# Fitting a nanobody to a helical patch of ribosomal protein uL22c

A patch that mixes exposed hydrocarbon with positive charge poses a chemical problem: a binder must cover the greasy side chains without leaving charges or backbone carbonyls stripped of water and unpaired. Such a patch lay on the target, large ribosomal subunit protein uL22c from Welwitschia mirabilis. Nothing was assayed; all structures and effects on binding were model predictions.

Target sequence: MKTSTNKPNEEVRAFAKNIRMSAHKVRRVMDQIRGRPYAQAYILLKFLPYKACYPIFQLLNSAAANAKNNMSFKKELFVSRAEVNEATSSKRFHFRAKGRSFCIRKQTCHITIVLKQLPEQ

Starting nanobody: QVQLQESGGGLVQAGGSLRLSCAASGYTFSDYIFGWYRQAPGKEREFVAAIDDGGVTAYADSVKGRFTISRDNAKNTVYLQMNSLKPEDTAVYYCAANYPEDYGTQYWGQGTQVTVSS

Modelled complex:
Amino acid sequence: MKTSTNKPNEEVRAFAKNIRMSAHKVRRVMDQIRGRPYAQAYILLKFLPYKACYPIFQLLNSAAANAKNNMSFKKELFVSRAEVNEATSSKRFHFRAKGRSFCIRKQTCHITIVLKQLPEQ
Amino acid sequence: QVQLQESGGGLVQAGGSLRLSCAASGYTFSDYIFGWYRQAPGKEREFVAAIDDGGVTAYADSVKGRFTISRDNAKNTVYLQMNSLKPEDTAVYYCAANYPEDYGTQYWGQGTQVTVSS
């Protein structure tokens, strides 16, 4: 499985599965960073008062680090795609002192961030 | 343990300008990310602008091109220059500070009223 980024001006993608938050909460933050230069997205994720910022920030930095390490990305980066997909709800089993268990469904989502080099024009 | 004090609000005619100031104390100013939120009557608080320790800025789409955030580390002060003001900019403006490692935690000022008459 290859997600090649060896060519100039290609995109760099990062993906995280099974974030333990609803897609709606995560999408609220993703919508604010989509289309922004990386530096602006970076500040927004550090400034906005939402817990969803943390997993998104981690993913953004992972994508940026991969882009920087490829040496093919010489210009400033921007968030070309920021996507959230609902995932299958995870089940949690909670055990009680009475020896019974029950299932709690927890909403999860998958997130994708794609970075590209900013156009000079 | 950061203290923020806003100033510079007031009444202004549409198309006018105001400069808000936020004086910060009680911590190392240069380590924090600063910004502004605003809250109009009956509306949710909304993001306006932010500036990090390196001077990189971000703006809400509704104010981009009209508002400019800046910081003066020597004076421990953050500014919001508001130009081409519109009646929809009427709100209480709050200065806020985030320590970079404390996600979901912010320090807030008391707010300053900005009223833009049509």

Numbering ran sequentially along each chain, not by an antibody scheme. At the start, the binder's Ile33, Tyr37, Phe47, Ala50, Ala96 and Asn98 surrounded the target's own Phe47, with target Ile43, Leu44 and Lys46 alongside. In each step a script made substitutions in the parent sequence, the best binder so far.

## Step 1: Asp52→Ser and Asp102→Gly

Asp52, in CDR2, rested on target Ile43; Asp102, in CDR3, had no steady partner. Carrying both substitutions, the binder was predicted to bind better, and it became the parent sequence. Ser52 only grazed Ile43, while the backbones of binder Gly102 and Tyr99 hydrogen-bonded to target Lys46, and that of Pro100 to target Tyr42. Glycine's flexibility may have let the loop settle, or removing a charge beside Ile43 may have helped.

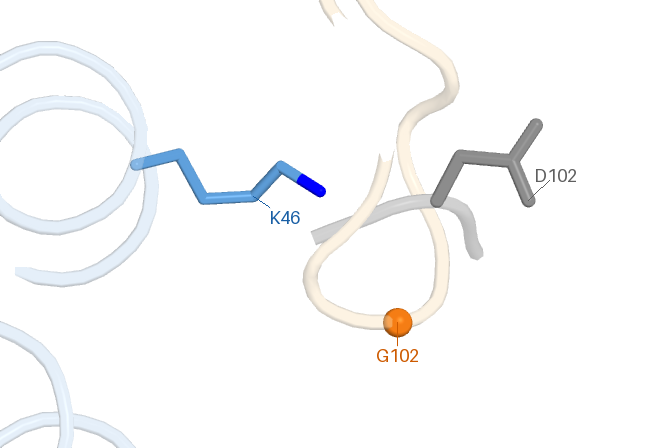
Asp102→Gly near target Lys46, with the old binder laid onto the new pose, the old side chain gray, the new residue orange and the target blue. Only one of the repeated predictions is pictured each time, with dashes for its possible hydrogen bonds; some don't hold up in repeat predictions, and the text doesn't count them.

## Step 2: Ala50→Ser and Gly104→Arg

Ala50, in CDR2, lay against target Phe47; Gly104, in CDR3, brushed target Lys46. The computed verdict was strongly destabilizing for binding. No reliable pose emerged, so contacts could not explain it. A hydroxyl beside the ring or an arginine near the lysine could each have been costly.

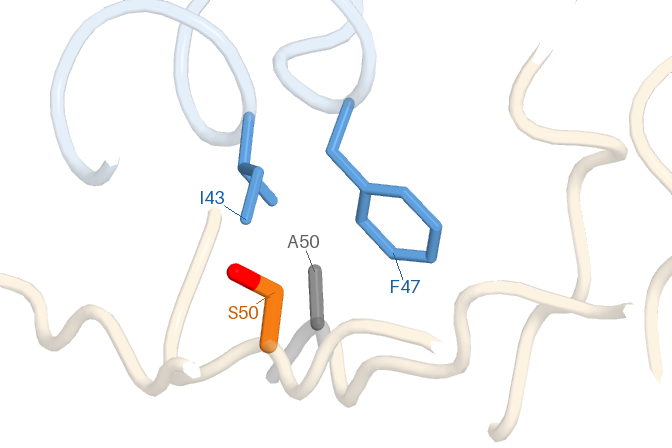
Ala50→Ser with target Ile43 and Phe47.

## Step 3: Gly35→Ala and Ser52→Tyr

Gly35, in CDR1, lightly touched target Phe47, as Ser52 did target Ile43. For the complex, this was a sharply affinity-reducing change in the prediction. The binder could not be placed with confidence. Both substitutions added bulk, so crowding was plausible.

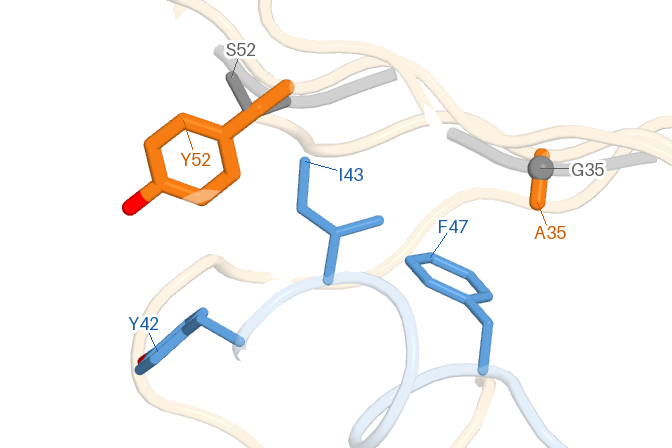
Ser52→Tyr and Gly35→Ala with target Tyr42, Ile43 and Phe47.

## Step 4: Ser52→Asn and Glu101→Asp

Ser52 skimmed target Ile43, and Glu101, in CDR3, skimmed target Tyr42 and Lys46. The predicted outcome was a loss of binding. Asn52 pressed against Ile43 and Asp101 had no steady partner, while binder Ile33 lost Lys46 and Ala58 lost Ile43. The larger residue at 52 may have displaced its neighbours.

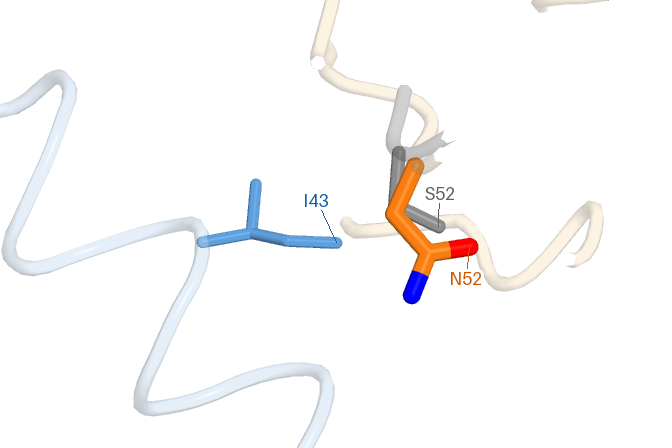
Ser52→Asn beside target Ile43.

## Step 5: Glu101→Phe and Tyr103→Phe

Glu101 sat at the interface's edge; Tyr103, in CDR3, leaned on target Tyr54 and Phe57 and hydrogen-bonded to the backbone of target Leu45. What the pair did, in the model, was reduce binding. Phe101 stayed peripheral. Phe103 kept the aromatic contacts and added target Lys46 and Cys53, but lost the hydrogen bond, which the extra packing perhaps could not replace.

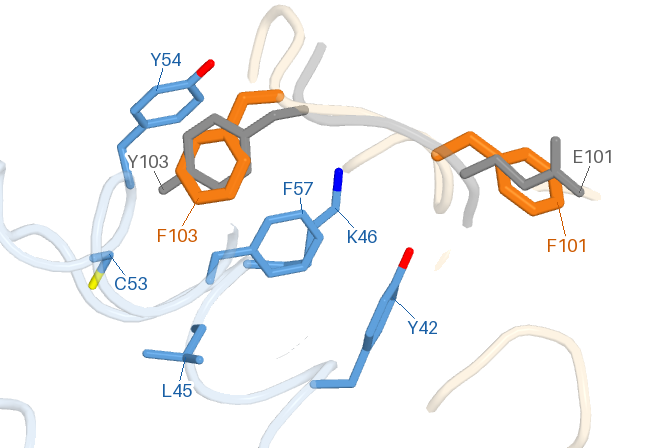
Tyr103→Phe and Glu101→Phe with target Tyr42, Leu45, Lys46, Tyr54 and Phe57.

## Step 6: Asn98→Asp and Gly102→Asp

Asn98, in CDR3, lay against target Phe47, and the Gly102 backbone bonded to target Lys46. The substitutions weakened predicted binding. Asp98 formed a salt bridge with Lys46, and Asp102 kept the backbone bond. The ion pair may not have repaid the cost of taking a carboxylate out of water.

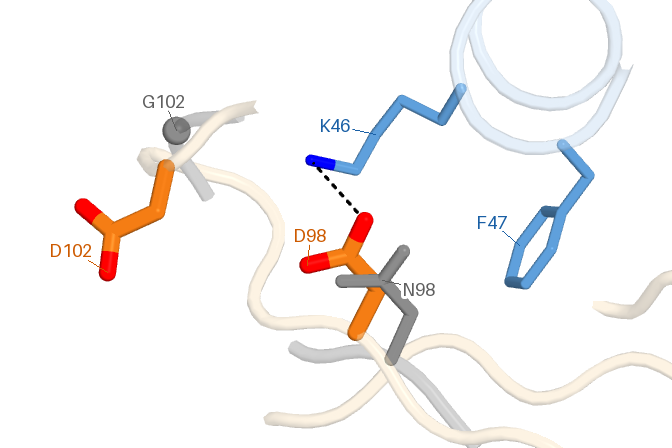
Asn98→Asp and Gly102→Asp with target Lys46 and Phe47.

## Step 7: Ile33→Val and Tyr99→Ala

Ile33, in CDR1, touched target Lys46 and Phe47; the Tyr99 backbone bonded to that lysine. With both substitutions, the binder was impaired in modelled binding. Val33 reached only Phe47, and Ala99 lost the bond, although binder Pro100 gained one. Smaller side chains may have left Lys46 less well held.

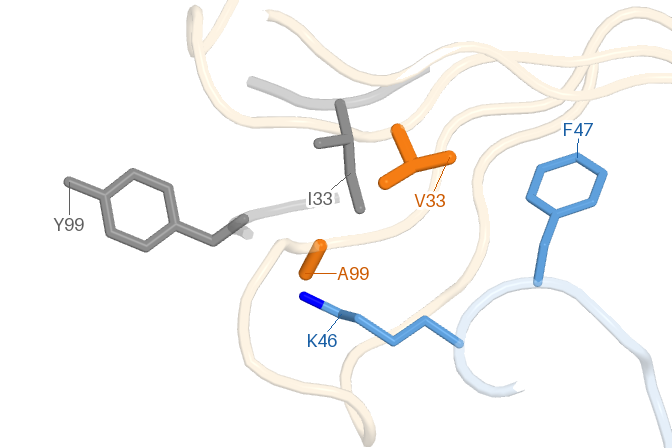
Ile33→Val and Tyr99→Ala with target Lys46 and Phe47.

## Step 8: Ile33→Leu and Ala50→Ser

Ile33 and Ala50 both bordered target Phe47, with Ile33 also meeting Lys46. The predicted verdict was strongly destabilizing. Both new residues kept those contacts and added target Ile43, which binder Ala58 lost. The contacts hardly explained this, but Ser50 had also appeared in step 2, casting suspicion on a hydroxyl in this nonpolar spot.

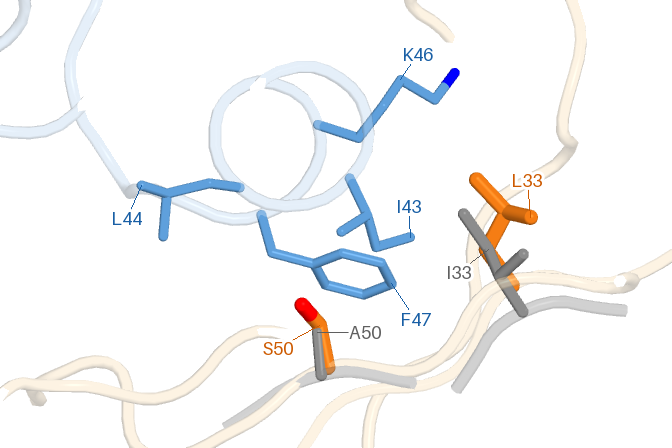
Ile33→Leu and Ala50→Ser with target Ile43, Leu44, Lys46 and Phe47.

## Step 9: Val56→Thr and Glu101→Tyr

Val56, in CDR2, rested on target Ala39 and Gln40; Glu101 grazed target Tyr42 and Lys46. In the modelled complex, this variant greatly reduced affinity. Thr56 kept the same partners, and Tyr101 brushed only Tyr42. Such small shifts gave no clear explanation, though every replacement of Glu101 had accompanied a loss.

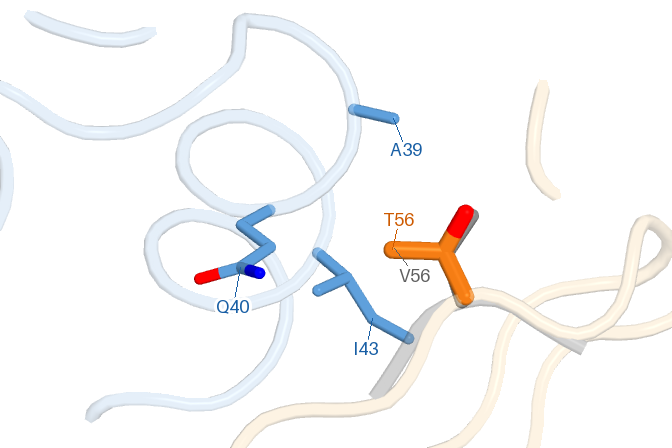
Val56→Thr with target Ala39, Gln40 and Ile43.

## Step 10: Ile33→Asp and Val56→Thr

Ile33 lay against target Lys46 and Phe47, and Val56 against target Ala39 and Gln40. The outcome was a predicted gain in binding, and this became the parent sequence. Asp33 kept its contacts, added target Ile43 and formed a salt bridge with Lys46; Thr56 held the same partners. Binder Pro100 gained a backbone bond to Lys46, and Tyr103 bonded to the backbone of target Tyr54. Since Thr56 also featured in step 9, the new charge pair was the likelier source of the gain.

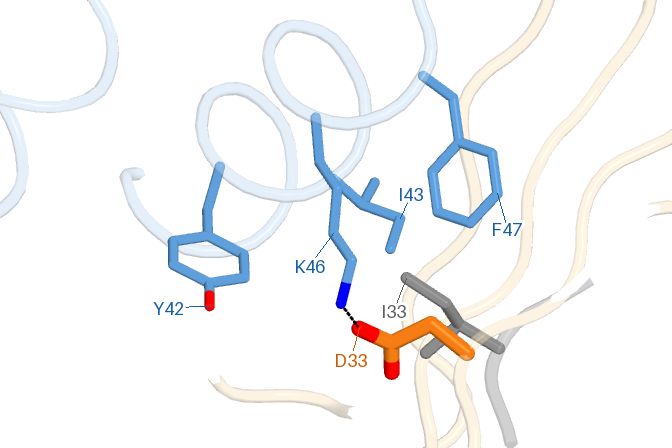
Ile33→Asp with target Tyr42, Ile43, Lys46 and Phe47.

## Step 11: Asp33→Glu and Gly102→Met

Asp33 paired with target Lys46, to which the Gly102 backbone also bonded. These substitutions left predicted binding essentially as it was, and the parent sequence stayed. Glu33 kept the salt bridge and Met102 the backbone bond. Apparently either acid could reach the lysine, and glycine was not essential at 102.

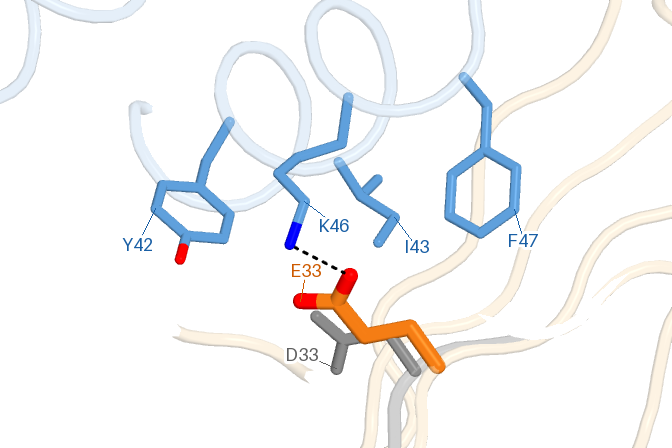
Asp33→Glu with target Tyr42, Ile43, Lys46 and Phe47.

## Step 12: Asp53→Thr and Tyr103→Pro

Asp53, in CDR2, had no steady partner; Tyr103 touched target Lys46, Cys53, Tyr54 and Phe57 and bonded to the Tyr54 backbone. The pair weakened computed binding. Thr53 remained uninvolved, Pro103 retained only packing against Tyr54 and Phe57, and binder Pro100 and Gly102 lost their bonds to Lys46. Proline probably reshaped the loop as well as removing the hydroxyl.

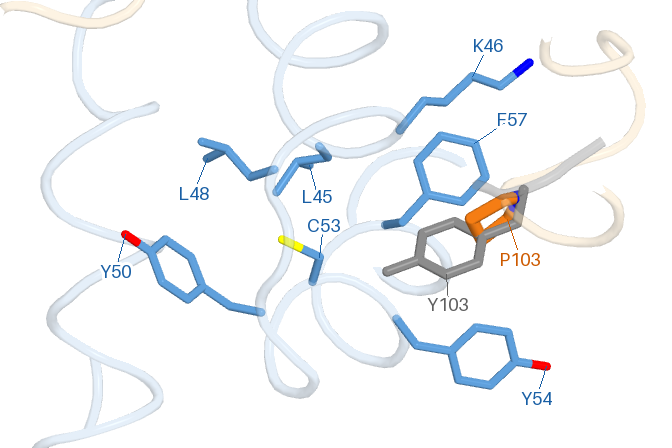
Tyr103→Pro with target Leu45, Lys46, Cys53, Tyr54 and Phe57.

## Step 13: Ser52→Tyr and Ala58→Pro

Ser52 now rested on target Ile43, and Ala58, in CDR2, on target Leu44. Carrying these substitutions, the binder was predicted to be severely impaired. As in step 3, which also had Tyr52, no dependable pose was found. The ring may not have fitted, and proline may have distorted the strand.

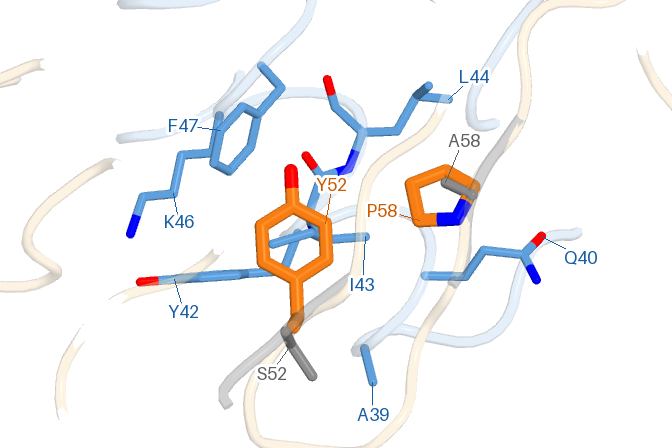
Ser52→Tyr and Ala58→Pro, laid onto the earlier design's pose, with target Ile43, Leu44 and Phe47.

## Step 14: Ser52→Ile and Tyr99→Phe

Ser52 contacted target Ile43, and the Tyr99 backbone bonded to target Lys46. The model's verdict was strongly destabilizing for binding. Ile52 still met Ile43, but Phe99 lost the bond and binder Asp33 lost its packing against Ile43 and Lys46. A new salt bridge from binder Asp61 to target Arg36 suggested that the binder had shifted, loosening its hold on Lys46.

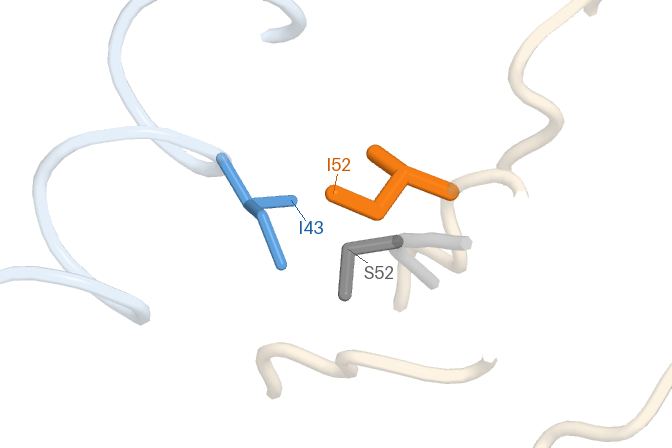
Ser52→Ile beside target Ile43.

## Step 15: Ala58→Gln and Asn98→Glu

Ala58 lay against target Leu44, and Asn98 now against target Lys46. For the complex, the change was predicted to reduce affinity sharply. No trustworthy pose resulted. With step 13, this hinted that position 58 suited little beyond alanine, though neither step isolated it.

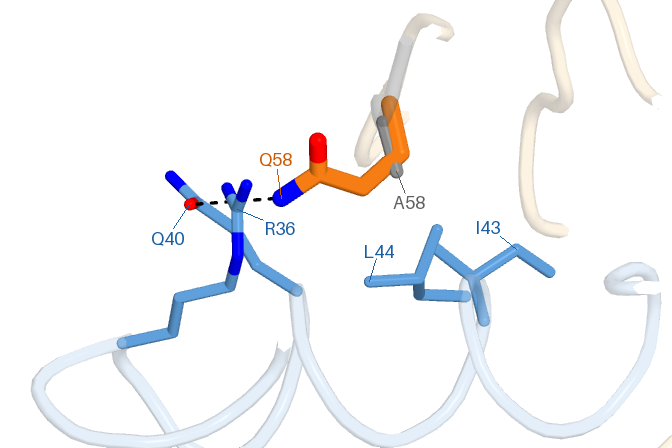
Ala58→Gln with target Arg36, Gln40, Ile43 and Leu44.

## Step 16: Asn98→Gln and Pro100→Glu

Asn98 touched target Lys46, and the backbone of Pro100, in CDR3, bonded to target Tyr42 and Lys46. The computed outcome was a gain in binding, making this the parent sequence. Gln98 hydrogen-bonded to the Lys46 backbone and lay against both Lys46 and target Phe47; Glu100 kept only the bond to Lys46. The longer amide may have reached better, though added negative charge near the lysine could also have contributed.

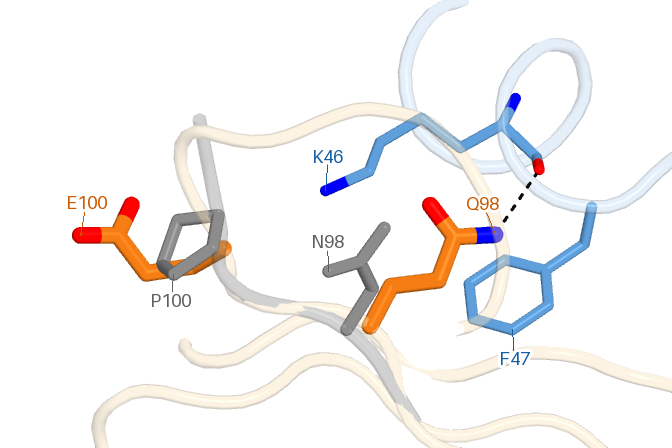
Asn98→Gln and Pro100→Glu with target Lys46 and Phe47.

## Step 17: Gln98→Glu and Thr105→Glu

Gln98 bonded to the target Lys46 backbone and met target Phe47, which Thr105, in CDR3, only grazed. The pair basically left modelled binding as it was, and was not carried forward. Glu98 kept only packing against Lys46, and Glu105 had no steady partner. Binder Gln106 gained a bond to the Lys46 backbone, perhaps compensating.

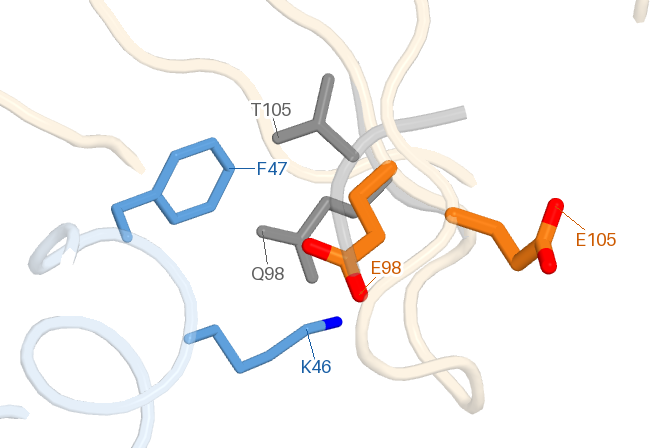
Gln98→Glu and Thr105→Glu with target Lys46 and Phe47.

## Step 18: Ser52→Gly and Gln98→Tyr

Ser52 rested on target Ile43, while Gln98 engaged target Lys46 and Phe47. The substitutions greatly weakened predicted binding. Gly52 scarcely reached Ile43, and Tyr98 kept the packing without the hydrogen bond. Either lost interaction, or the ring's bulk, could have been responsible.

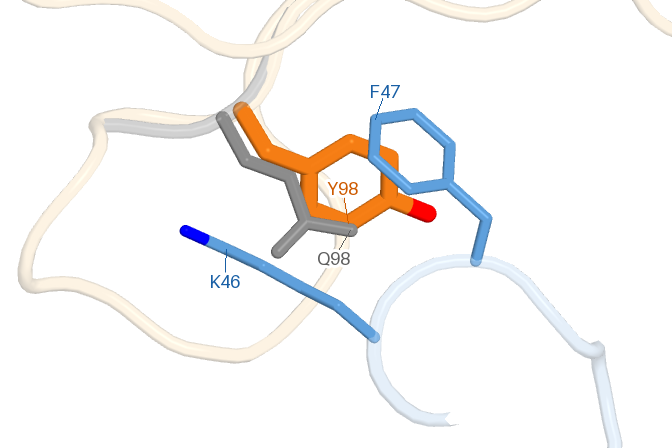
Gln98→Tyr with target Lys46 and Phe47.

## Step 19: Gln98→Asn and Thr105→Leu

Gln98 bonded to the target Lys46 backbone and touched target Phe47, which Thr105 brushed. With both substitutions, the binder was heavily impaired in predicted binding. Asn98 lost the bond and the ring contact, and Leu105 found no steady partner. The shorter amide fitted the reading of step 16, but an unpartnered leucine may have added to the loss.

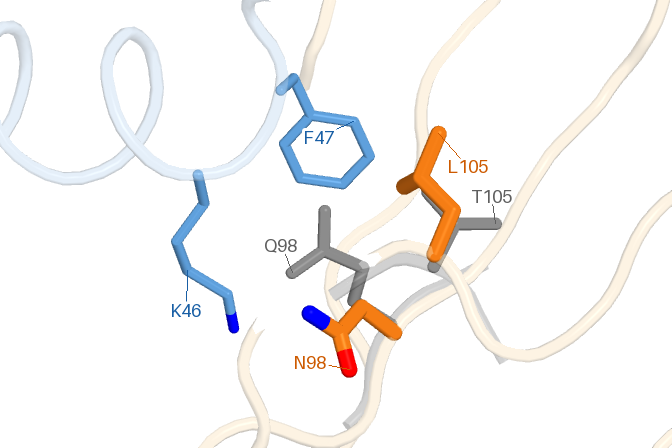
Gln98→Asn and Thr105→Leu with target Lys46 and Phe47.

## The final design and what the target wants

The best design came from step 16 and carried Ile33→Asp, Asp52→Ser, Val56→Thr, Asn98→Gln, Pro100→Glu and Asp102→Gly. It was predicted to bind far better than the start, with moderate confidence in its interface.

Final nanobody: QVQLQESGGGLVQAGGSLRLSCAASGYTFSDYDFGWYRQAPGKEREFVAAISDGGTTAYADSVKGRFTISRDNAKNTVYLQMNSLKPEDTAVYYCAAQYEEGYGTQYWGQGTQVTVSS

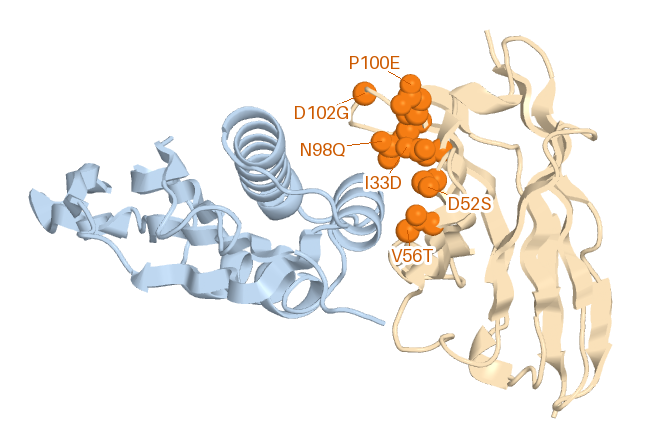
The final complex, with the target pale blue, the binder pale orange and side chains differing from the start as orange spheres.

Because substitutions came in pairs, preferences at single positions remained inferences. The predictions favored enclosing target Phe47 with binder Tyr37, Phe47 and a small, nonpolar Ala50, with Ala58 against target Leu44. Target Lys46 was best served by an acid at binder position 33, glutamine at 98 and backbone hydrogen bonds from positions 99, 100 and 102. Binder Tyr103 supplied both a ring for target Tyr54 and Phe57 and a hydroxyl for the target backbone. Beside target Ile43, serine fared best at position 52.

The predictions argued against bulk or glycine at binder position 52, serine at 50, proline or glutamine at 58, aspartate or tyrosine at 98, and replacing Tyr99, Glu101 or Tyr103. Extra contacts, even salt bridges, did not guarantee a predicted gain; the favored designs combined a snug nonpolar fit around target Phe47 with well-placed polar partners for Lys46.